# Side-chain requirements of a minibinder against PncC

A site that mixes exposed hydrocarbon with charged groups poses a double problem: a binder must cover the nonpolar surface while offering partners to the polar atoms that it shields from water. The site studied here, on nicotinamide-nucleotide amidohydrolase PncC from an Elusimicrobiota bacterium, combined a leucine-bearing helix flanked by charges, an accessible strand and a partly acidic N-terminal loop. The binder was a helical miniprotein of 89 residues.

Target sequence: MYSINDEPLEVVVADMLKTQNKTIALAESCTGGMITSQLVSVPGISSNLVAGLVTYSNESKIKQLGVKSATLEKFGAVSDETAREMAEGLYKVTGADIALSVTGIAGPDGGSEEKPKGLVYIALKHQDSIESFQLKLTGNRQRIRTLATLNALDIIRKYLKKVGT

Starting binder sequence: MKEIDIEELASELKNDIYSNFEDYDENTQKDQYYFAAQKYIEVAEYYKEDEKFKEVKDRAEDMLDNGATLEELKEFVKFAKEVLEEAEQ

Structure prediction before any mutation:
Amino acid sequence: MYSINDEPLEVVVADMLKTQNKTIALAESCTGGMITSQLVSVPGISSNLVAGLVTYSNESKIKQLGVKSATLEKFGAVSDETAREMAEGLYKVTGADIALSVTGIAGPDGGSEEKPKGLVYIALKHQDSIESFQLKLTGNRQRIRTLATLNALDIIRKYLKKVGT
Amino acid sequence: MKEIDIEELASELKNDIYSNFEDYDENTQKDQYYFAAQKYIEVAEYYKEDEKFKEVKDRAEDMLDNGATLEELKEFVKFAKEVLEEAEQ
């Protein structure tokens, strides 16, 4: 049974990873490990989940994931460019089949007119390809973090559905 | 950057109802409904000149900003799904 209206997204994603024999790694910032935690909650995930890195600071993004300091200086931590470099670096260091990154502004502080609260970027790296997504989420800090988590899982689900068919 | 496939999203919302998690705790159910509400905002942006979709967006944003009970979320998803189904007739 693969209908998402019968199971939470983390269960659906975990089942698809197992069925397709794919591994995944996560690089999280604003979500603080929530995506990794949701996947960990599913029994049997250990053969498919390689790592979850919480690269909350700019220094951590540079040192752990190889994000360029110039990218952070020019585009900021919450940007398509940073999300892509986070996913690329994660892919290199873990060797996972899929590397997903998330960076964003959960609030209540940290937003601006140009980059408001709820702005989130996600990147998904697989083989020689990378896809990125911009989200404009609504709510308080916890709701934005939860919605970003569910969106990340849904992005993974759609990718696995596409490549699994 | 990926563009939203509105036809796929609409199909998923009509068929992927995050409303049948009765075996899960209330917070898990509410989180799935909040996720559906955010997705209905994305659909409503595509139909931005339609007054019914403007109501869908406004109600979804209010619920996401201010919180809602599980029953309020269920009623909203039912309403939004009806609006979407009517738009595709």

All structures and effects described here were computed, and none was confirmed by experiment. Each trial was made on the current lead, initially the starting design, and was compared with it.

## 1. Y34F

The replacement Y34F, in the binder's second helix, left predicted binding about the same and was not kept. Tyr34 had both rested against target Arg143 and hydrogen-bonded to it. Phenylalanine, which lacks the hydroxyl, preserved only the packing, while binder Ile17 gained contact with target Ile4. The hydrogen bond therefore appeared dispensable as long as the ring remained.

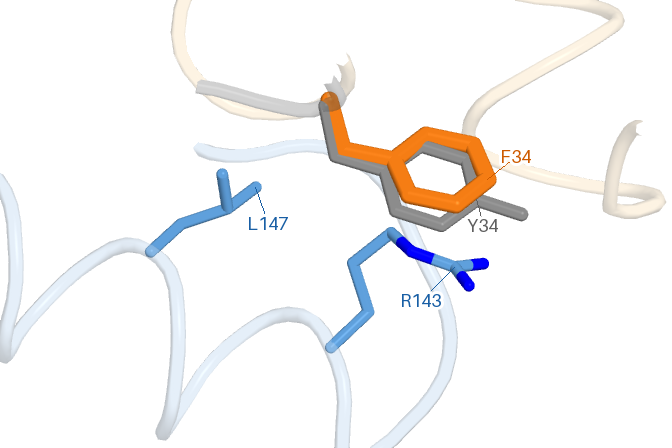
Y34F beside target Arg143 and Leu147, with the old side chain in gray, the new one in orange and target residues in blue. These views use one predicted model apiece and draw its polar contacts as dashes; some don't hold up in repeat predictions, and the text doesn't count them.

## 2. D16I

With D16I, in a binder loop, the design was predicted to bind about as tightly as before, and the current lead stood. Asp16 had only grazed target Asn5, and isoleucine found no lasting partner. Binder Asn15 lost its backbone hydrogen bond with that asparagine, and binder Phe21 lost contact with target Asp6. A nonpolar side chain presumably offered little where it had no target surface to cover.

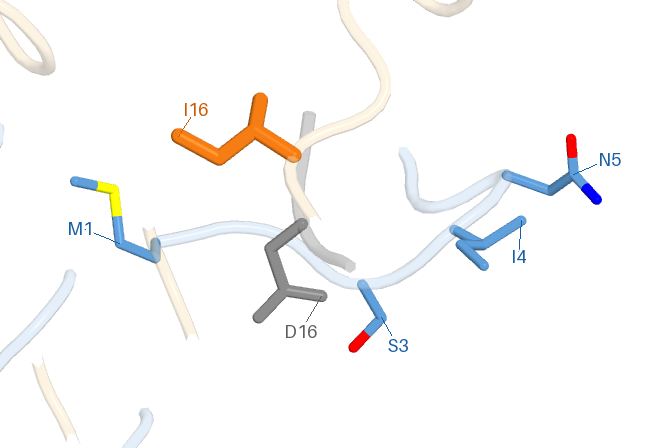
D16I with target Met1, Ser3, Ile4 and Asn5.

## 3. K39Y/L64F

The pair K39Y/L64F, in the second and third helices, was predicted to bind far more weakly and was discarded. Binder Lys39 had hydrogen-bonded to target Asn151, whereas tyrosine bonded to Asp154. Binder Leu64 had lain against target Thr138 and Arg143, with a backbone hydrogen bond to the arginine. Phenylalanine additionally reached target Leu147 but lost that bond, and the bond from binder Tyr34 to the same arginine also disappeared. The larger ring may have disturbed the fit there, although neither replacement was tested alone.

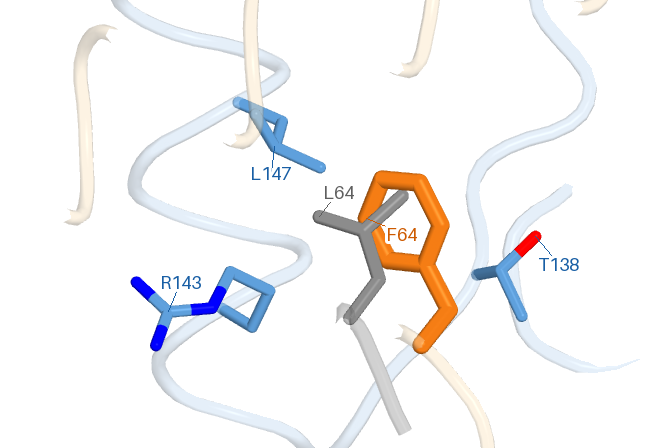
L64F among target Thr138, Arg143 and Leu147.

## 4. Q38L

A design carrying Q38L, in the second helix, was predicted to bind more weakly, so the glutamine stayed. Binder Gln38 had hydrogen-bonded to the backbone of target Lys136 and Thr138 while touching Leu137. Leucine retained only the nonpolar contact. An amide can satisfy backbone groups that a hydrocarbon merely covers, which probably explained the loss. A new hydrogen bond from binder Asp65 to target Thr138 did not compensate.

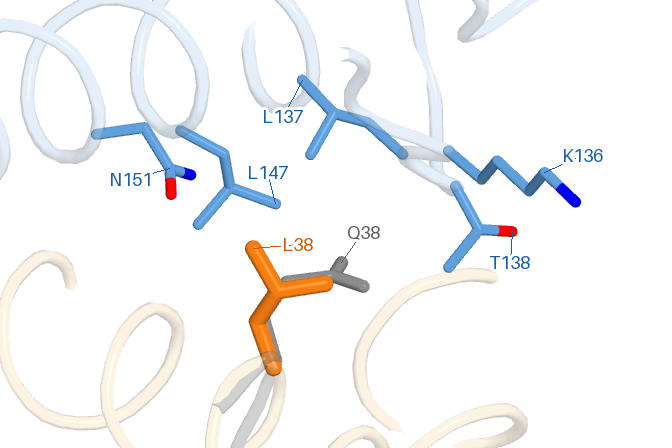
Q38L with target Lys136, Leu137, Thr138, Leu147 and Asn151.

## 5. K2R/F21A

Two loop replacements, K2R/F21A, made no appreciable difference to predicted binding and were not carried forward. Arginine reproduced the contacts of binder Lys2: a salt bridge to target Glu131, backbone pairing with Ser132, packing against Phe133 and proximity to the like-charged Lys162. Alanine gave up the contacts of binder Phe21 with target Asp6, Glu7 and Pro8. Either that phenyl ring contributed little, or the arginine offset its removal.

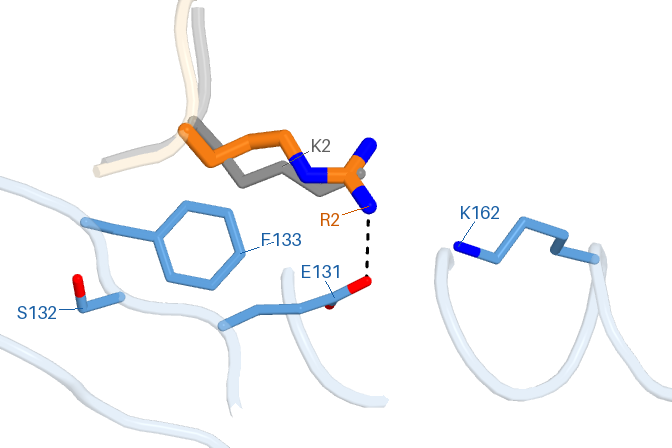
K2R beside target Glu131, Ser132, Phe133 and Lys162.

## 6. D65Q

After D65Q, in the third helix, predicted affinity was essentially unchanged, and the current lead remained. Binder Asp65 had made only glancing contact with target Thr138, Gly139 and Arg143. Glutamine brushed these residues and Lys117, and binder Ile17 again met target Ile4. Position 65 seemed too peripheral for the loss of its charge to matter.

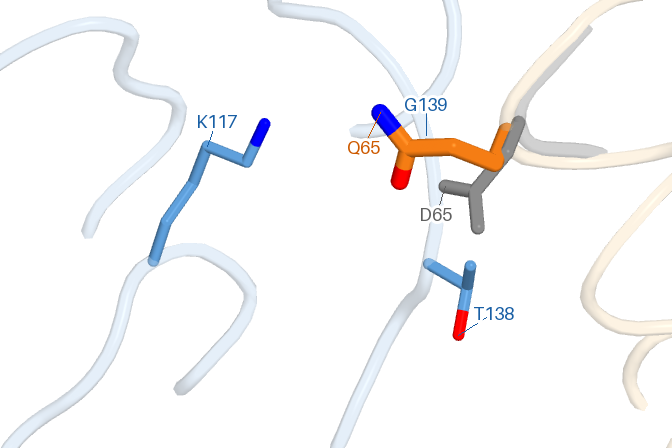
D65Q near target Lys117, Thr138 and Gly139.

## 7. E61Q/L64W

Introducing E61Q/L64W into the third helix gave a design predicted to bind much more weakly, and it was set aside. Glutamine lost the faint contact of binder Glu61 with target Thr138. Tryptophan kept the contacts of binder Leu64, including the backbone hydrogen bond, and added target Leu147. Among the changes elsewhere, binder Gln38 ceased to rest against target Leu137.

Both aromatic replacements at position 64 had thus accompanied large losses, whether or not the backbone bond survived. Excess bulk was a plausible common cause, but each had come with another replacement.

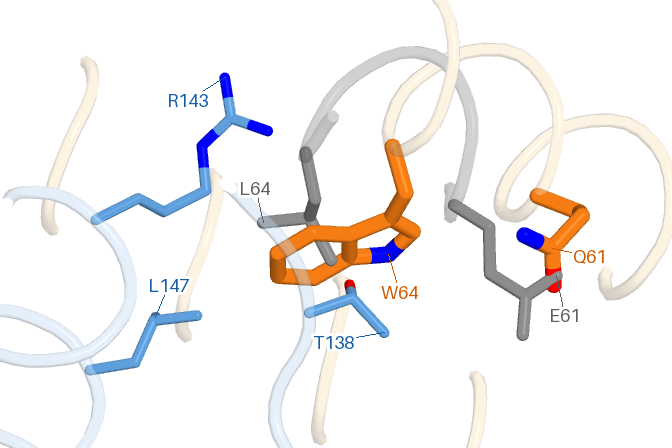
E61Q/L64W with target Thr138, Arg143 and Leu147.

## 8. I17H

The loop variant I17H was predicted to bind about as well as the current lead and did not displace it. Binder Ile17 had skimmed target Asn5, whereas histidine settled against target Ile4. Isoleucine had reached that same residue in several earlier variants without benefit, suggesting that this contact was worth little.

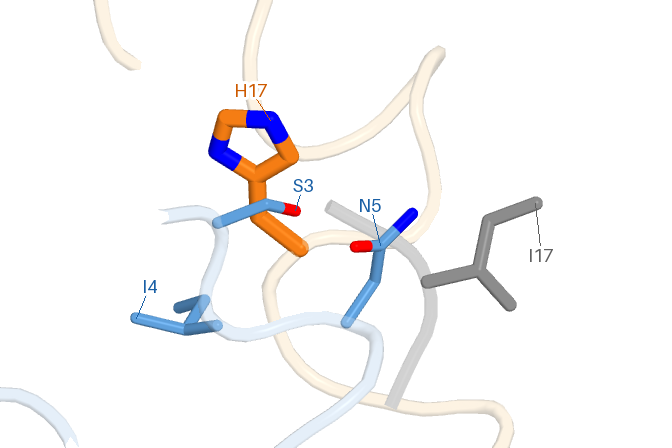
I17H alongside target Ser3, Ile4 and Asn5.

## 9. E42K/G67E

Together, E42K/G67E, in the second helix and a loop respectively, had no clear effect on predicted binding, and neither was retained. Lysine lost the marginal contact of binder Glu42 with target Asn151. Glutamate formed a salt bridge with target Arg143, which binder Gly67 had scarcely reached. Meanwhile, binder Lys39 exchanged its hydrogen bond to target Asn151 for a salt bridge to Asp154, and contacts with the target's N-terminal loop thinned. Gains and losses may have cancelled, and exposed ion pairs often yield little because water already solvates both charges.

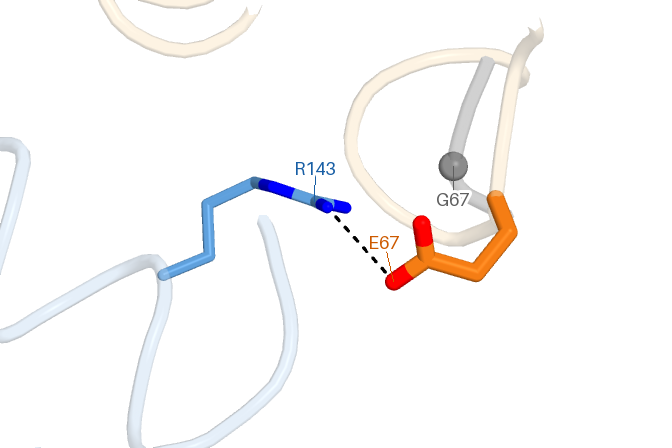
G67E next to target Arg143.

## 10. F35I

With F35I in the second helix, predicted binding held level, and the current lead was unchanged. Binder Phe35 had spanned target Leu9, Leu147, Leu150, Asn151 and Asp154, of which isoleucine reached only Leu150 and Asn151. Binder Gln32 gained contact with target Pro8, and binder Lys39 paired with target Asp154 while approaching the like-charged Lys158. A smaller hydrophobic residue apparently sufficed, perhaps helped by these adjustments.

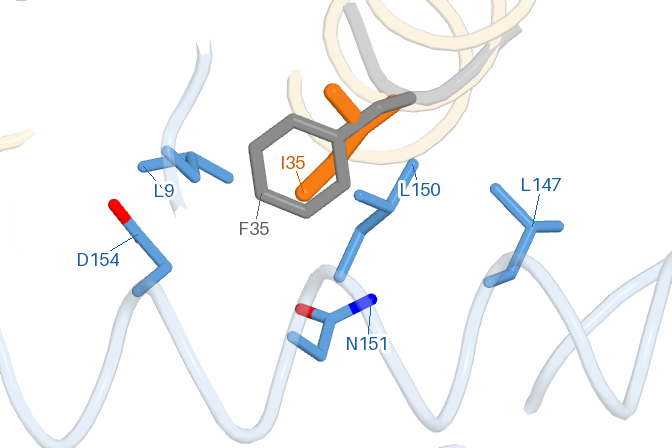
F35I facing target Leu9, Leu147, Leu150, Asn151 and Asp154.

## 11. Y34D/F35N

The adjacent second-helix replacements Y34D/F35N produced a design predicted to bind far more weakly, and both were dropped. Binder Asp34 formed a salt bridge with target Arg143 in place of the tyrosine's hydrogen bond. Binder Asn35 hydrogen-bonded to target Asn151 and still touched Leu147 and Leu150, but no longer Leu9 or Asp154.

Each position had tolerated a nonpolar substitute, so the likely cost lay in exchanging hydrophobic surface for small polar groups that are expensive to remove from water. The share of each replacement was unresolved.

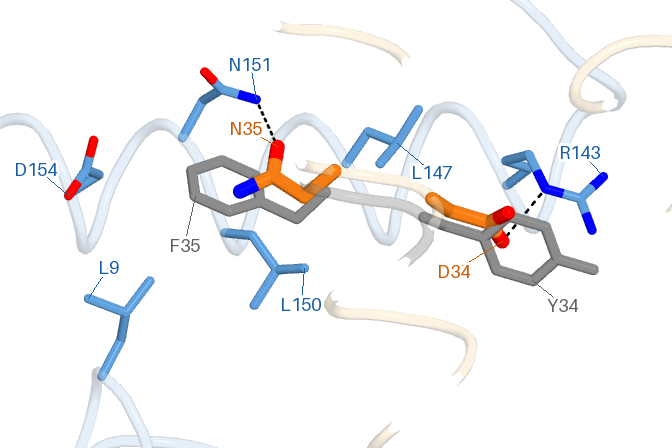
Y34D/F35N with target Leu9, Arg143, Leu147, Leu150, Asn151 and Asp154.

## 12. M1V/F21W

The loop pair M1V/F21W was predicted to bind more tightly and became the current lead. Valine kept the contacts of binder Met1 with target Asp80, Phe133 and Gln134 but relinquished Tyr121 and Ser132. Tryptophan, like binder Phe21, lay against target Asp6 and Glu7, but it reached Ile4 instead of Pro8. Binder Glu61 also settled onto target Thr138. The broad indole may have covered the target loop better, or the less flexible valine may have been easier to order; the trial did not separate these possibilities.

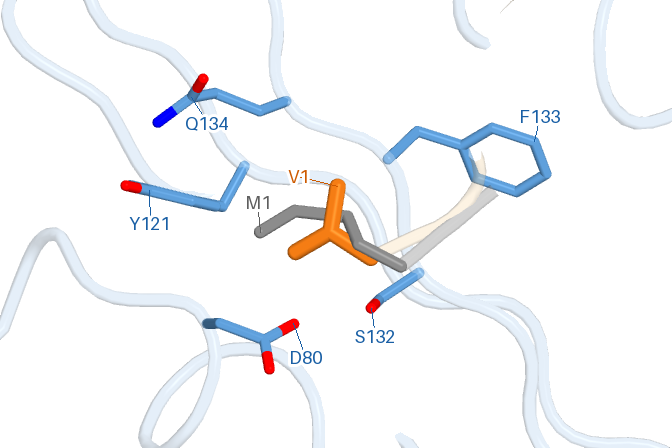
M1V with target Asp80, Tyr121, Ser132, Phe133 and Gln134.

## 13. E12D

Shortening a first-helix side chain through E12D neither tightened nor weakened predicted binding appreciably, so glutamate was retained. Aspartate preserved the salt bridges of binder Glu12 to target Arg157 and Lys158 and no longer sat near the like-charged Asp154. That repulsion had probably been mild, and either acid seemed able to serve this basic patch.

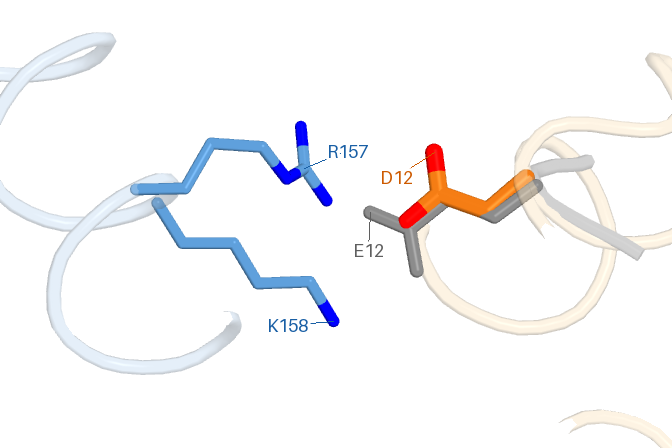
E12D opposite target Arg157 and Lys158.

## 14. Y18S

With the loop replacement Y18S, the design was predicted to bind more tightly, and serine joined M1V/F21W in the current lead. Neither Tyr18 nor Ser18 of the binder touched the target consistently, so direct contacts did not explain the gain. Elsewhere, binder Asn15 gained a hydrogen bond to target Ser3, while binder Glu12 met target Ile4, left the vicinity of Asp154 and switched its salt bridge from Lys158 to Lys161. The smaller residue may have allowed the surrounding segment to seat differently.

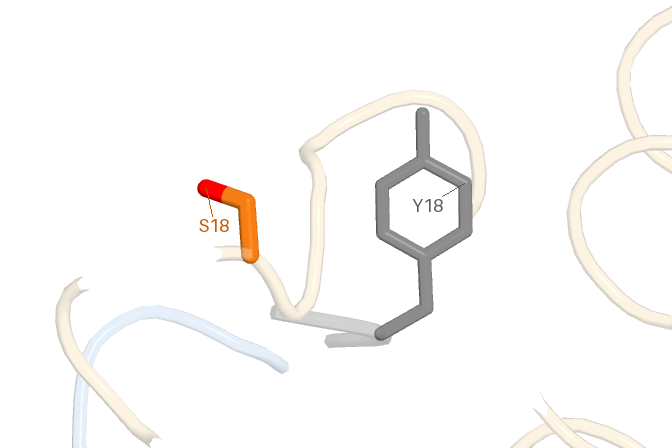
Y18S, with the earlier binder superimposed on the variant's pose and no target residue near enough to be drawn.

## 15. D16G

In the same loop, D16G left predicted affinity much as it was and was not adopted. Aspartate and glycine alike only brushed target Asn5. Binder Lys39 gained contact with target Ile4, while binder Asn15 and Gln32 lost hydrogen bonds to target Asn5 and Ile4, respectively. Taken with D16I, this suggested that the side chain at position 16 mattered little.

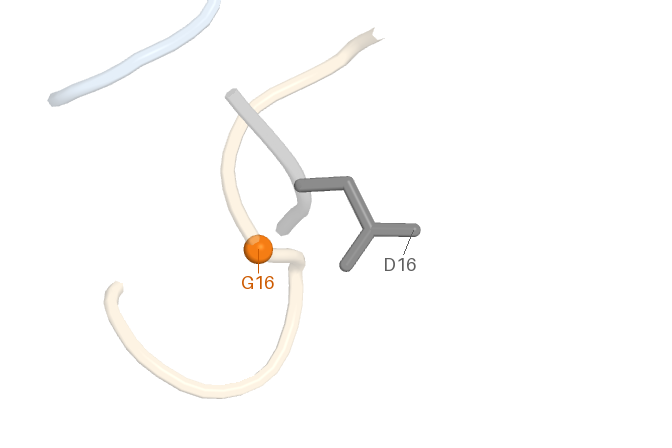
D16G, with no target residue within drawing distance.

## 16. S18Y/M63L

The combination S18Y/M63L, in the loop and third helix, was predicted to bind more weakly and was rejected. Binder Tyr18 made only slight contact with target Met1 and Tyr2, and binder Leu63 grazed target Arg143 as the methionine had. The changes seen in trial 14 were reversed: binder Asn15 lost target Ser3, and binder Glu12 left target Ile4 and Lys161 for Lys158 and the neighbourhood of Asp154. Because trial 14 had isolated position 18, the restored tyrosine was the probable cause, although a contribution from M63L could not be excluded.

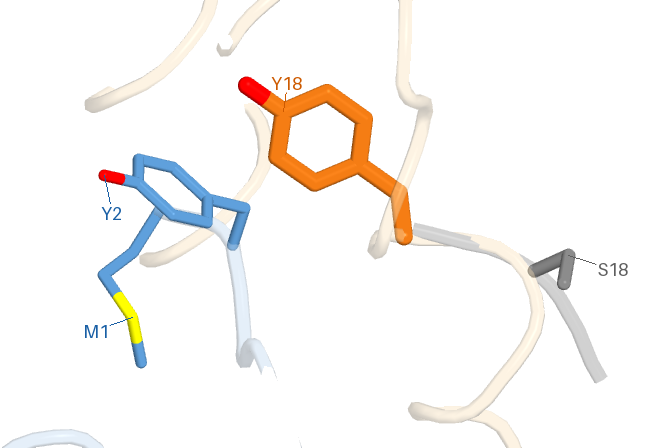
S18Y near target Met1 and Tyr2, with the earlier binder superimposed on the variant's pose.

## The resulting design and the preferences of the site

The best design overall was that of trial 14. It carried M1V/Y18S/F21W and was predicted to bind more tightly than the starting design, with a confidently modelled interface.

Final binder sequence: VKEIDIEELASELKNDISSNWEDYDENTQKDQYYFAAQKYIEVAEYYKEDEKFKEVKDRAEDMLDNGATLEELKEFVKFAKEVLEEAEQ

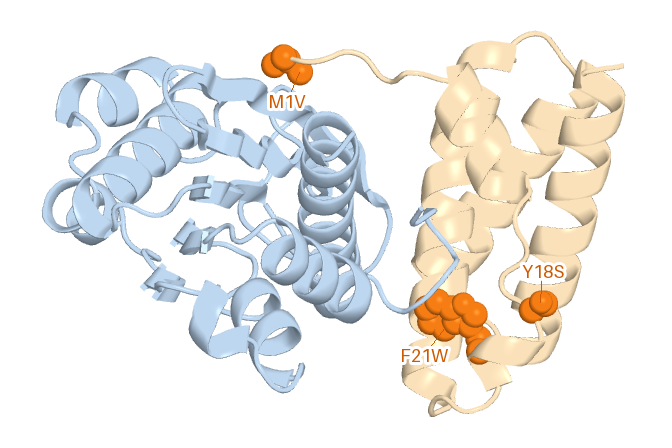
The whole final complex, with the target in pale blue, the binder in pale orange and the side chains that differ from the start as orange spheres.

At the centre of the interface, the predictions favoured an aromatic ring at binder position 34 against target Arg143, and phenylalanine or isoleucine at 35 against the target's leucine-bearing helix. They also favoured glutamine at binder position 38 to satisfy the target's strand backbone. Binder Leu64, beside target Thr138 and Arg143, and binder Lys39, bonded to target Asn151, were best left in place, although that evidence came from paired replacements.

Around the rim, the favoured binder combined Val1 with Trp21 and had serine rather than tyrosine at position 18, which apparently acted indirectly. It retained a basic residue at position 2 opposite target Glu131 and an acid at 12 opposite target Arg157, though neither charge was ever removed to test its worth.

The predictions argued against replacing the amide of binder Gln38 with hydrocarbon, making positions 34 and 35 both small and polar, and probably placing an aromatic ring at 64. The additional peripheral contacts made by binder positions 17, 65 and 67 brought no predicted advantage.